# Side-chain swaps in a minibinder against an actinomycete helix-turn-helix protein

A surface rich in arginine, asparagine and threonine poses a chemical problem: its polar groups are already well served by water, and a binder must compensate for each one it buries. The site studied here, on a helix-turn-helix domain-containing protein from Actinomycetes, spread such groups across helices and loops, among a few nonpolar residues.

Target sequence: MNRLTAQEQRVAQLAAEQLTNREIGVQLRISHRTVGHHLGNVFAKLGINTRTELSHLHAGCELS

Starting minibinder, 93 residues: MPRMYDLIVRRLIEEFGIPRADAEAIASAAMRRIRRRTGSRPISRRVASDALSEVINEFARNGASSPESAENIRGAWGYADDIIYDVLEEEAR

In silico complex, binder last:
Amino acid sequence: MNRLTAQEQRVAQLAAEQLTNREIGVQLRISHRTVGHHLGNVFAKLGINTRTELSHLHAGCELS
Amino acid sequence: MPRMYDLIVRRLIEEFGIPRADAEAIASAAMRRIRRRTGSRPISRRVASDALSEVINEFARNGASSPESAENIRGAWGYADDIIYDVLEEEAR
């Protein structure tokens, strides 16, 4: 129920690596506005508010 | 010279359709957090982006003037980094 879609996971990973929304959009071939929309969904699904919190969660998941 | 404040307000209104009163409240709260967290140091993109993202989320959940405003504010939540990127780039010119 709180699963990220494939695109949301890609956006979340790049955002955790400190790429800007524009840089993420270039890499994923989507507009930076679409990136922002995905990040909003990521924040909501994970119950976090910021990209810094996202880095914490992503690092924790890396070891599984 | 509150150029950062004005640019944030303008983007929230023009790009997301957020009413001026809500956009000004968001920008004001964000600038207060940025200055508090930065102190006398130069403003960093990370600090500013995180502060704006927090304020947008708070207003989307509990501070908006209407349900329609709340929806528009929620749409801006993931865009905080892009807003700050553009604002800081414009200030560097």

All structures and binding outcomes described here came from computation, not experiment. Each candidate was made from the best design so far, called the incumbent. Target residues are labelled as such, and all others belong to the binder.

(1) The first candidate carried Glu15Arg/Asp81Ile. The backbone of Glu15, in helix 1, had hydrogen-bonded to target Arg33, while Asp81, in helix 4, had bonded to the backbone of target Asn21 and rested against target Arg51. Judged against the incumbent, the pair diminished predicted binding. The complex could not be modelled reliably, so neither swap could be singled out, and both were dropped.

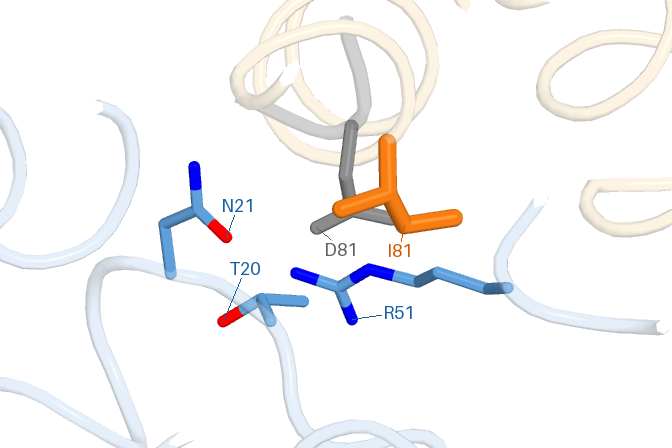
Asp81Ile is shown with the old side chain in gray, the new one in orange, and target Thr20, Asn21 and Arg51 in blue. Only one of the repeated predictions is pictured each time, with dashes for its possible hydrogen bonds; a bond that most other predictions lack is treated as absent in the text.

(2) Tyr79Glu replaced a helix 4 tyrosine that had hydrogen-bonded to target His32 and lain against target His32 and Arg33. Checked in silico, it looked about even with the incumbent and was not kept. Glu79 touched target Gly36 instead, suggesting that the tyrosine's contacts were replaceable.

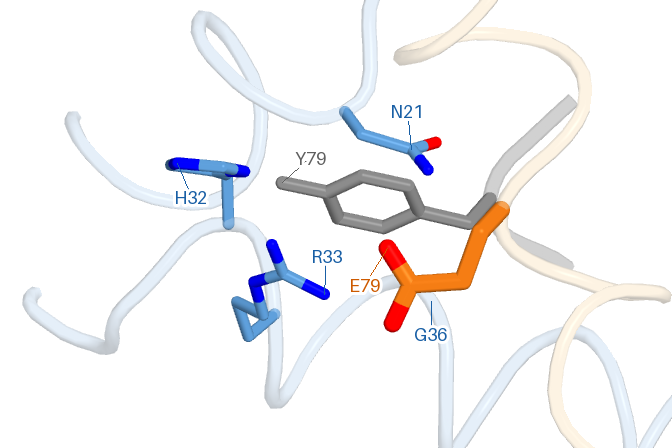
Tyr79Glu is shown with target Asn21, His32, Arg33 and Gly36.

(3) Arg46Gln removed a charge from helix 3, where the arginine had only grazed target Gln18 and Thr52. After the swap, predicted affinity was on a par with that of the incumbent, which stayed. Gln46 hydrogen-bonded to target Thr52, and Asn57 settled against target Asn49, without evident benefit.

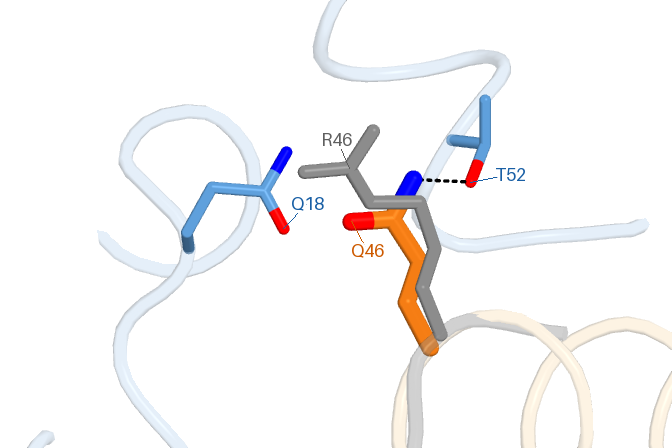
Arg46Gln is shown with target Gln18 and Thr52.

(4) Pro67Ala altered a helix 4 residue that had no persistent contact with the target. When it was introduced, modelled binding was essentially unchanged. The alanine found no partner either, and the proline was retained.

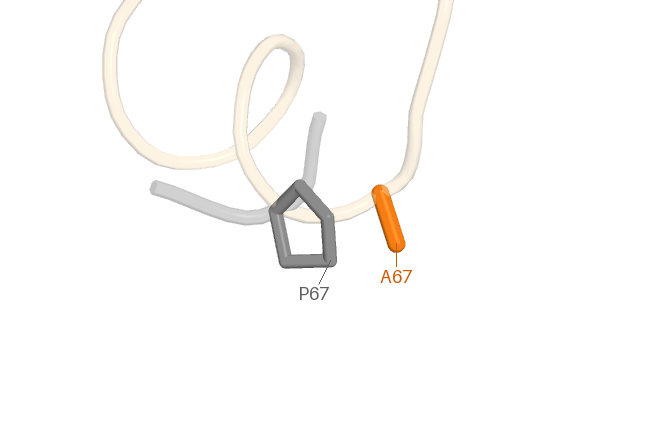
Pro67Ala is shown, with no target residue near enough to draw.

(5) Tyr79His put a smaller ring in place of the tyrosine that lay against target His32 and Arg33. Relative to the incumbent, it improved predicted binding and was carried forward. His79 packed against target Arg33 and Gly36, giving up target His32. Glutamate had also reached that glycine without a gain, so the advantage may have come from a compact ring fitting beside both the glycine and the arginine.

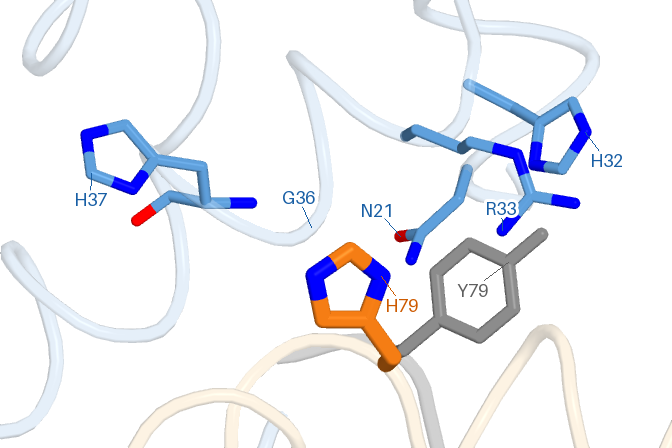
Tyr79His is shown with target Asn21, His32, Arg33, Gly36 and His37.

(6) Asp50Gln lengthened and neutralized a helix 3 side chain that had rested on target Thr50 and hydrogen-bonded to target Thr52. In silico it looked like a downgrade, and it was discarded. Gln50 kept both interactions, so the contacts did not explain the loss. Aspartate's shorter reach or its charge may have mattered.

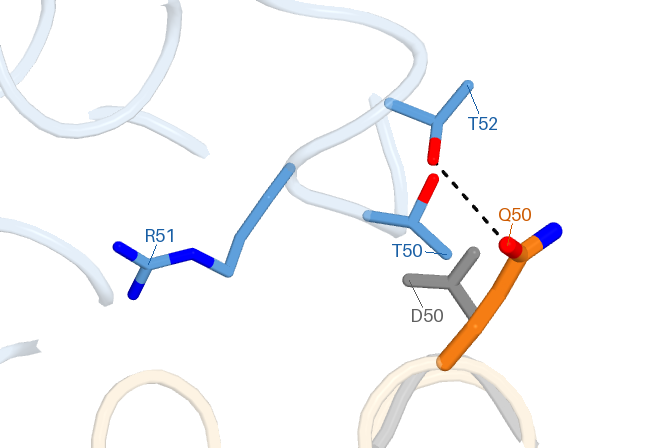
Asp50Gln is shown with target Thr50, Arg51 and Thr52.

(7) Glu68Arg reversed a charge in helix 4, at a position with no lasting target contact. After this swap, the binder was expected to match the incumbent in affinity, and Glu68 stayed. Arg68 did not engage the target, and a hydrogen bond from Arg46 to target Gln18 disappeared at no apparent cost.

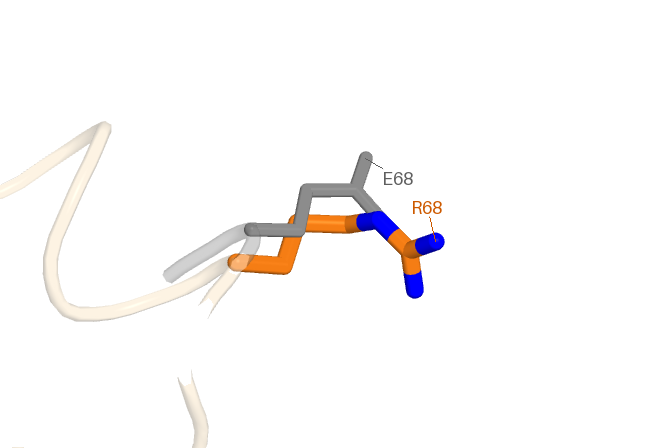
Glu68Arg is shown, with no target residue near enough to draw.

(8) Ala80Ser added a hydroxyl to a helix 4 residue that had not consistently touched the target. With the swap in place, computed binding remained much the same, and the candidate was set aside. Ser80 likewise made no stable contact, although its neighbours in the sequence did.

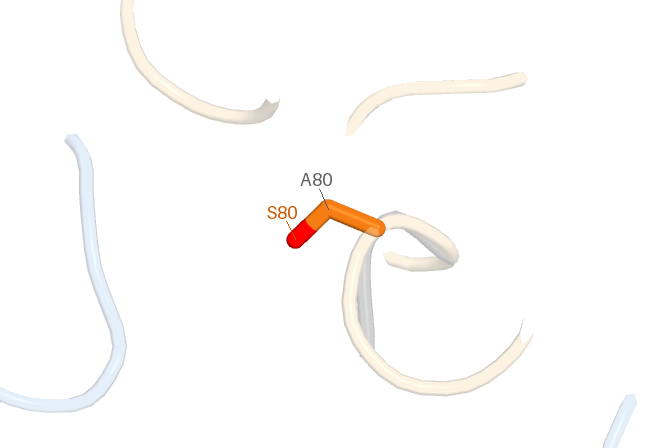
Ala80Ser is shown, with no target residue near enough to draw.

(9) Asp81Tyr replaced the aspartate that had bonded to the backbone of target Asn21 and lain against target Asn21 and Arg51. Judged against the incumbent, it greatly improved predicted binding and was adopted. Tyr81 hydrogen-bonded to the backbone of target Gln18 and packed against target Thr20 and Arg51. The ring probably covered more of this surface while carrying its hydroxyl out to the loop backbone. Nearby adjustments may also have contributed. Asp82 met target Thr20 and exchanged its earlier hydrogen bonds with target Asn21 and His32 for one to the backbone of target Asn21. Ser53 gained packing against target Thr50, while Arg46 lost its bond to target Gln18.

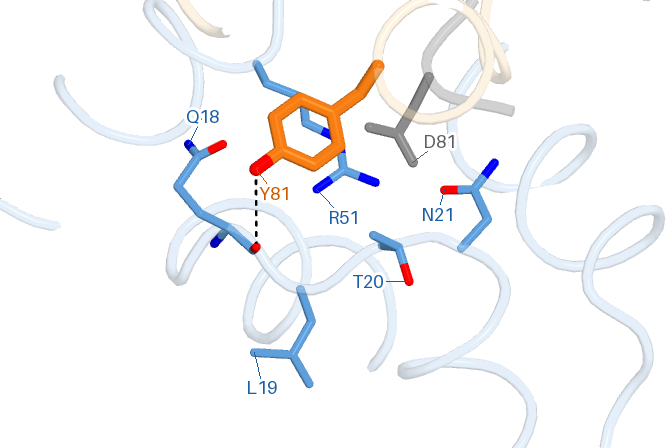
Asp81Tyr is shown with target Gln18, Leu19, Thr20, Asn21 and Arg51.

(10) Arg46Gln was tried on the new incumbent, in which the arginine only brushed target Thr52. Checked computationally, it appeared to make little difference and was not kept. Gln46 again hydrogen-bonded to that threonine, perhaps gaining no more than it gave up in bonds to water.

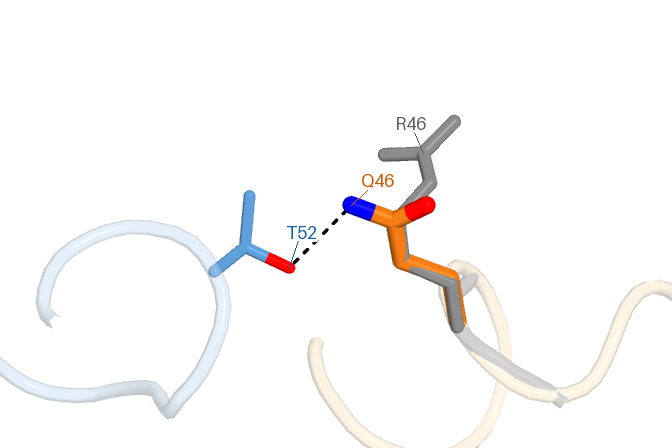
Arg46Gln is shown with target Thr52.

(11) Glu71Ala removed a helix 4 carboxylate that had no regular partner on the target. Afterwards, predicted affinity stood level with the incumbent's. Ala71 also remained outside the interface, and the glutamate was retained.

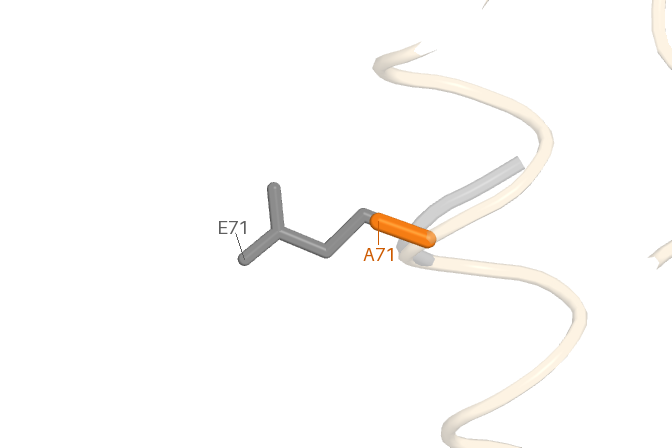
Glu71Ala is shown, with no target residue near enough to draw.

(12) Asp82Glu extended a helix 4 acid by one methylene. The aspartate had packed against target Thr20 and Asn21, bonded to the backbone of target Asn21 and Arg22, and formed a salt bridge with target Arg51. When the swap was introduced, modelled binding weakened, so Asp82 stayed. Glu82 kept the backbone bonds, but lay against target Asn21 and Arg22 and paired its charge with the latter. The longer chain may have held the same backbone groups in a less favorable geometry.

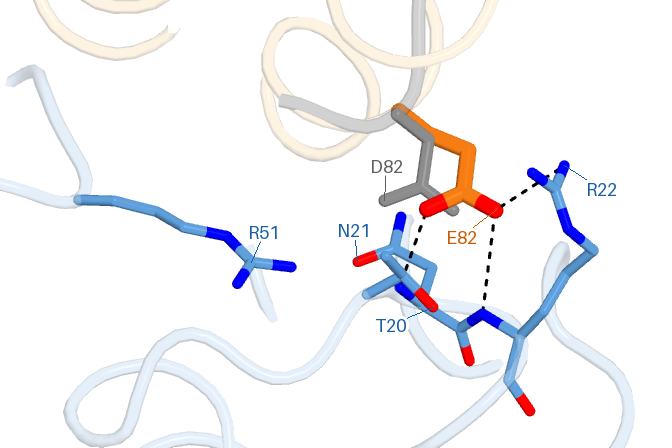
Asp82Glu is shown with target Thr20, Asn21, Arg22 and Arg51.

(13) Arg46Met placed a nonpolar chain where arginine had skimmed target Thr52. Compared with the incumbent, it brought no appreciable change in predicted binding and was dropped. Met46 leaned on target Gln18 and Thr52, but extra packing here seemed to count for as little as glutamine's hydrogen bond.

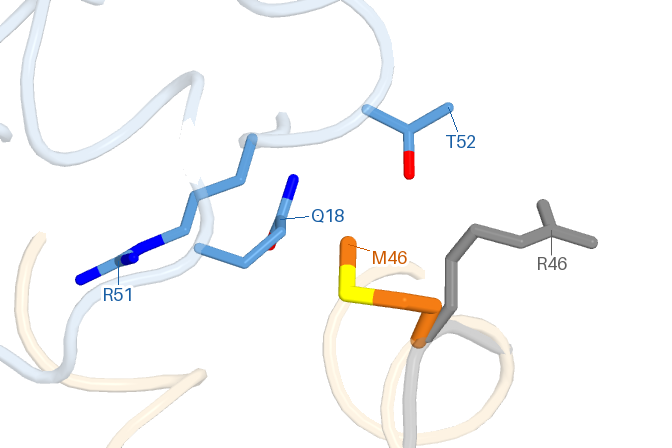
Arg46Met is shown with target Gln18, Arg51 and Thr52.

(14) His79Asn/Asp82Asn put two amides into helix 4. In the incumbent, His79 hydrogen-bonded to target Asn21 and touched target Arg33 and Gly36, while Asp82 held the target's Thr20 to Arg22 segment and paired with target Arg51. In silico the combination looked like a large downgrade, and it was rejected. No dependable bound arrangement emerged. Losing the ring, the charge or both could have been responsible, as neither swap was tested alone.

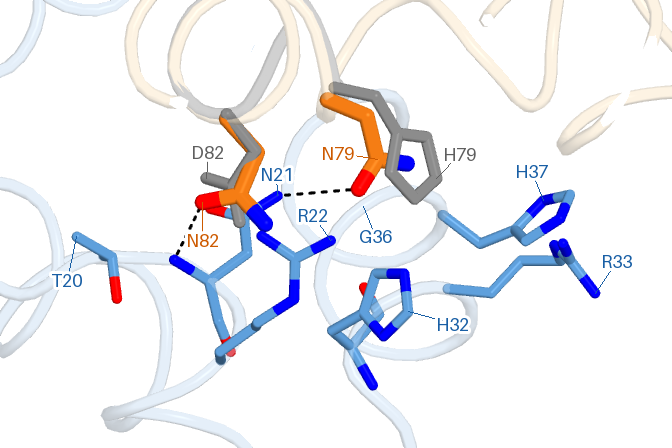
His79Asn/Asp82Asn is shown with target residues including Asn21, Arg22, Arg33 and Gly36.

(15) Asp50Met replaced the acid that sat against target Thr50 and bonded to target Thr52. After the swap, the binder showed a large predicted loss of affinity, and the incumbent stood. Met50 touched both threonines but made no hydrogen bond, and Glu54 lost contact with target Thr50. The missing bond may explain why methionine fared worse than glutamine had on an earlier incumbent.

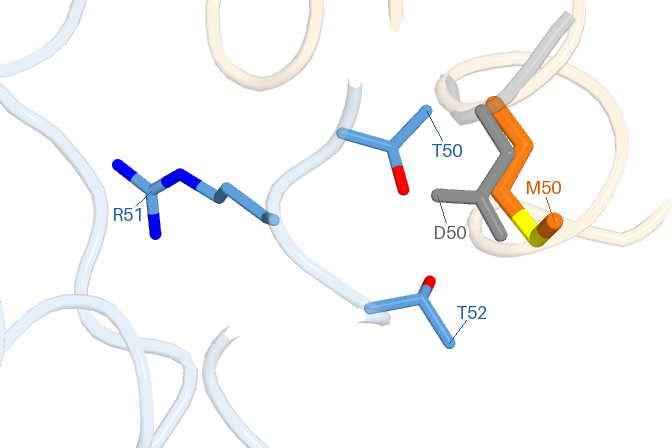
Asp50Met is shown with target Thr50, Arg51 and Thr52.

(16) Arg46Gln/Asn57Ile changed two helix 3 residues: the arginine had glanced off target Thr52, and the asparagine had hydrogen-bonded to target Asn49. When both swaps entered the incumbent, predicted binding improved, and they were kept. Gln46 bonded to target Thr52, while Ile57 packed against target Asn49. Arg46Gln alone had been neutral on this same incumbent, which pointed to Ile57, although a joint effect remained possible. Nonpolar packing may have been worth more here than a hydrogen bond that competed with water.

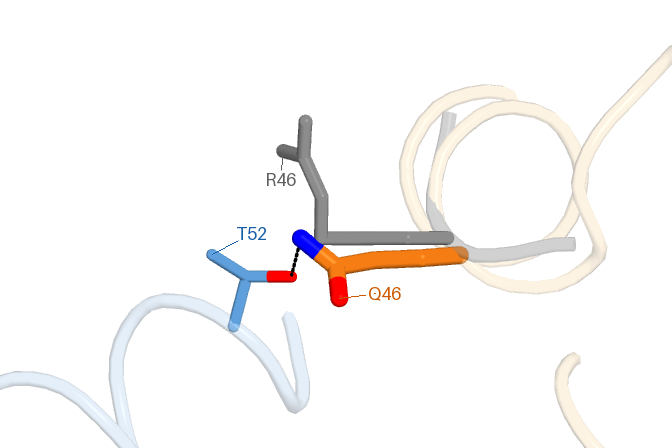
Arg46Gln is shown with target Thr52.

The best design overall was candidate 16, which carried Arg46Gln/Asn57Ile/Tyr79His/Asp81Tyr. It was predicted to bind far better than the starting design, and its interface was modelled with confidence.

Final sequence: MPRMYDLIVRRLIEEFGIPRADAEAIASAAMRRIRRRTGSRPISRQVASDALSEVIIEFARNGASSPESAENIRGAWGHAYDIIYDVLEEEAR

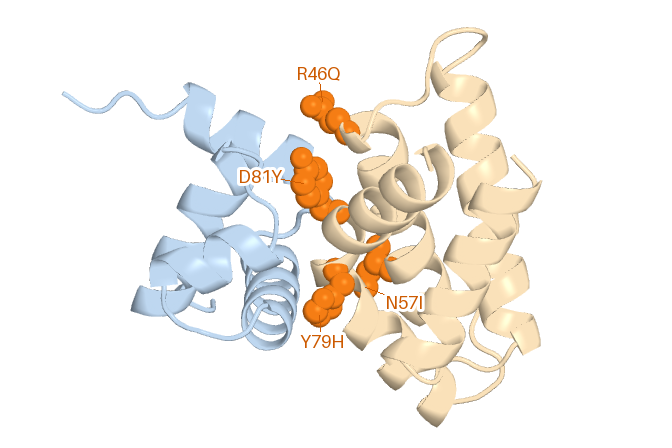
The final complex is shown with the target in pale blue, the binder in pale orange, and side chains that differ from the start as orange spheres.

Taken together, the predictions favored an interface carried by helices 3 and 4, mixing rings with short acids. On helix 4, the largest gain came from Tyr81, which covered target Thr20 and Arg51 and reached the backbone of target Gln18. Position 79 did best with a compact histidine beside target Arg33 and Gly36, and position 82 with aspartate at the backbone of target Asn21 and Arg22. In the final model, Asp82 and Asp86 both formed salt bridges with target Arg22, Tyr85 touched target Thr20, and Trp77 lay across target Gly40, Phe43, Ala44 and Asn49. Positions 77, 85 and 86 were never varied, so their preferences remained untested.

On helix 3, the predictions favored aspartate at position 50, bonded to target Thr52, and probably a nonpolar isoleucine at position 57, against target Asn49. Position 46 tolerated arginine, glutamine or methionine, and swaps at the noncontacting positions 67, 68, 71 and 80 offered no computed benefit. The models argued against longer side chains in place of Asp50 or Asp82, even when the hydrogen bonds survived, and against the pairs Glu15Arg/Asp81Ile and His79Asn/Asp82Asn.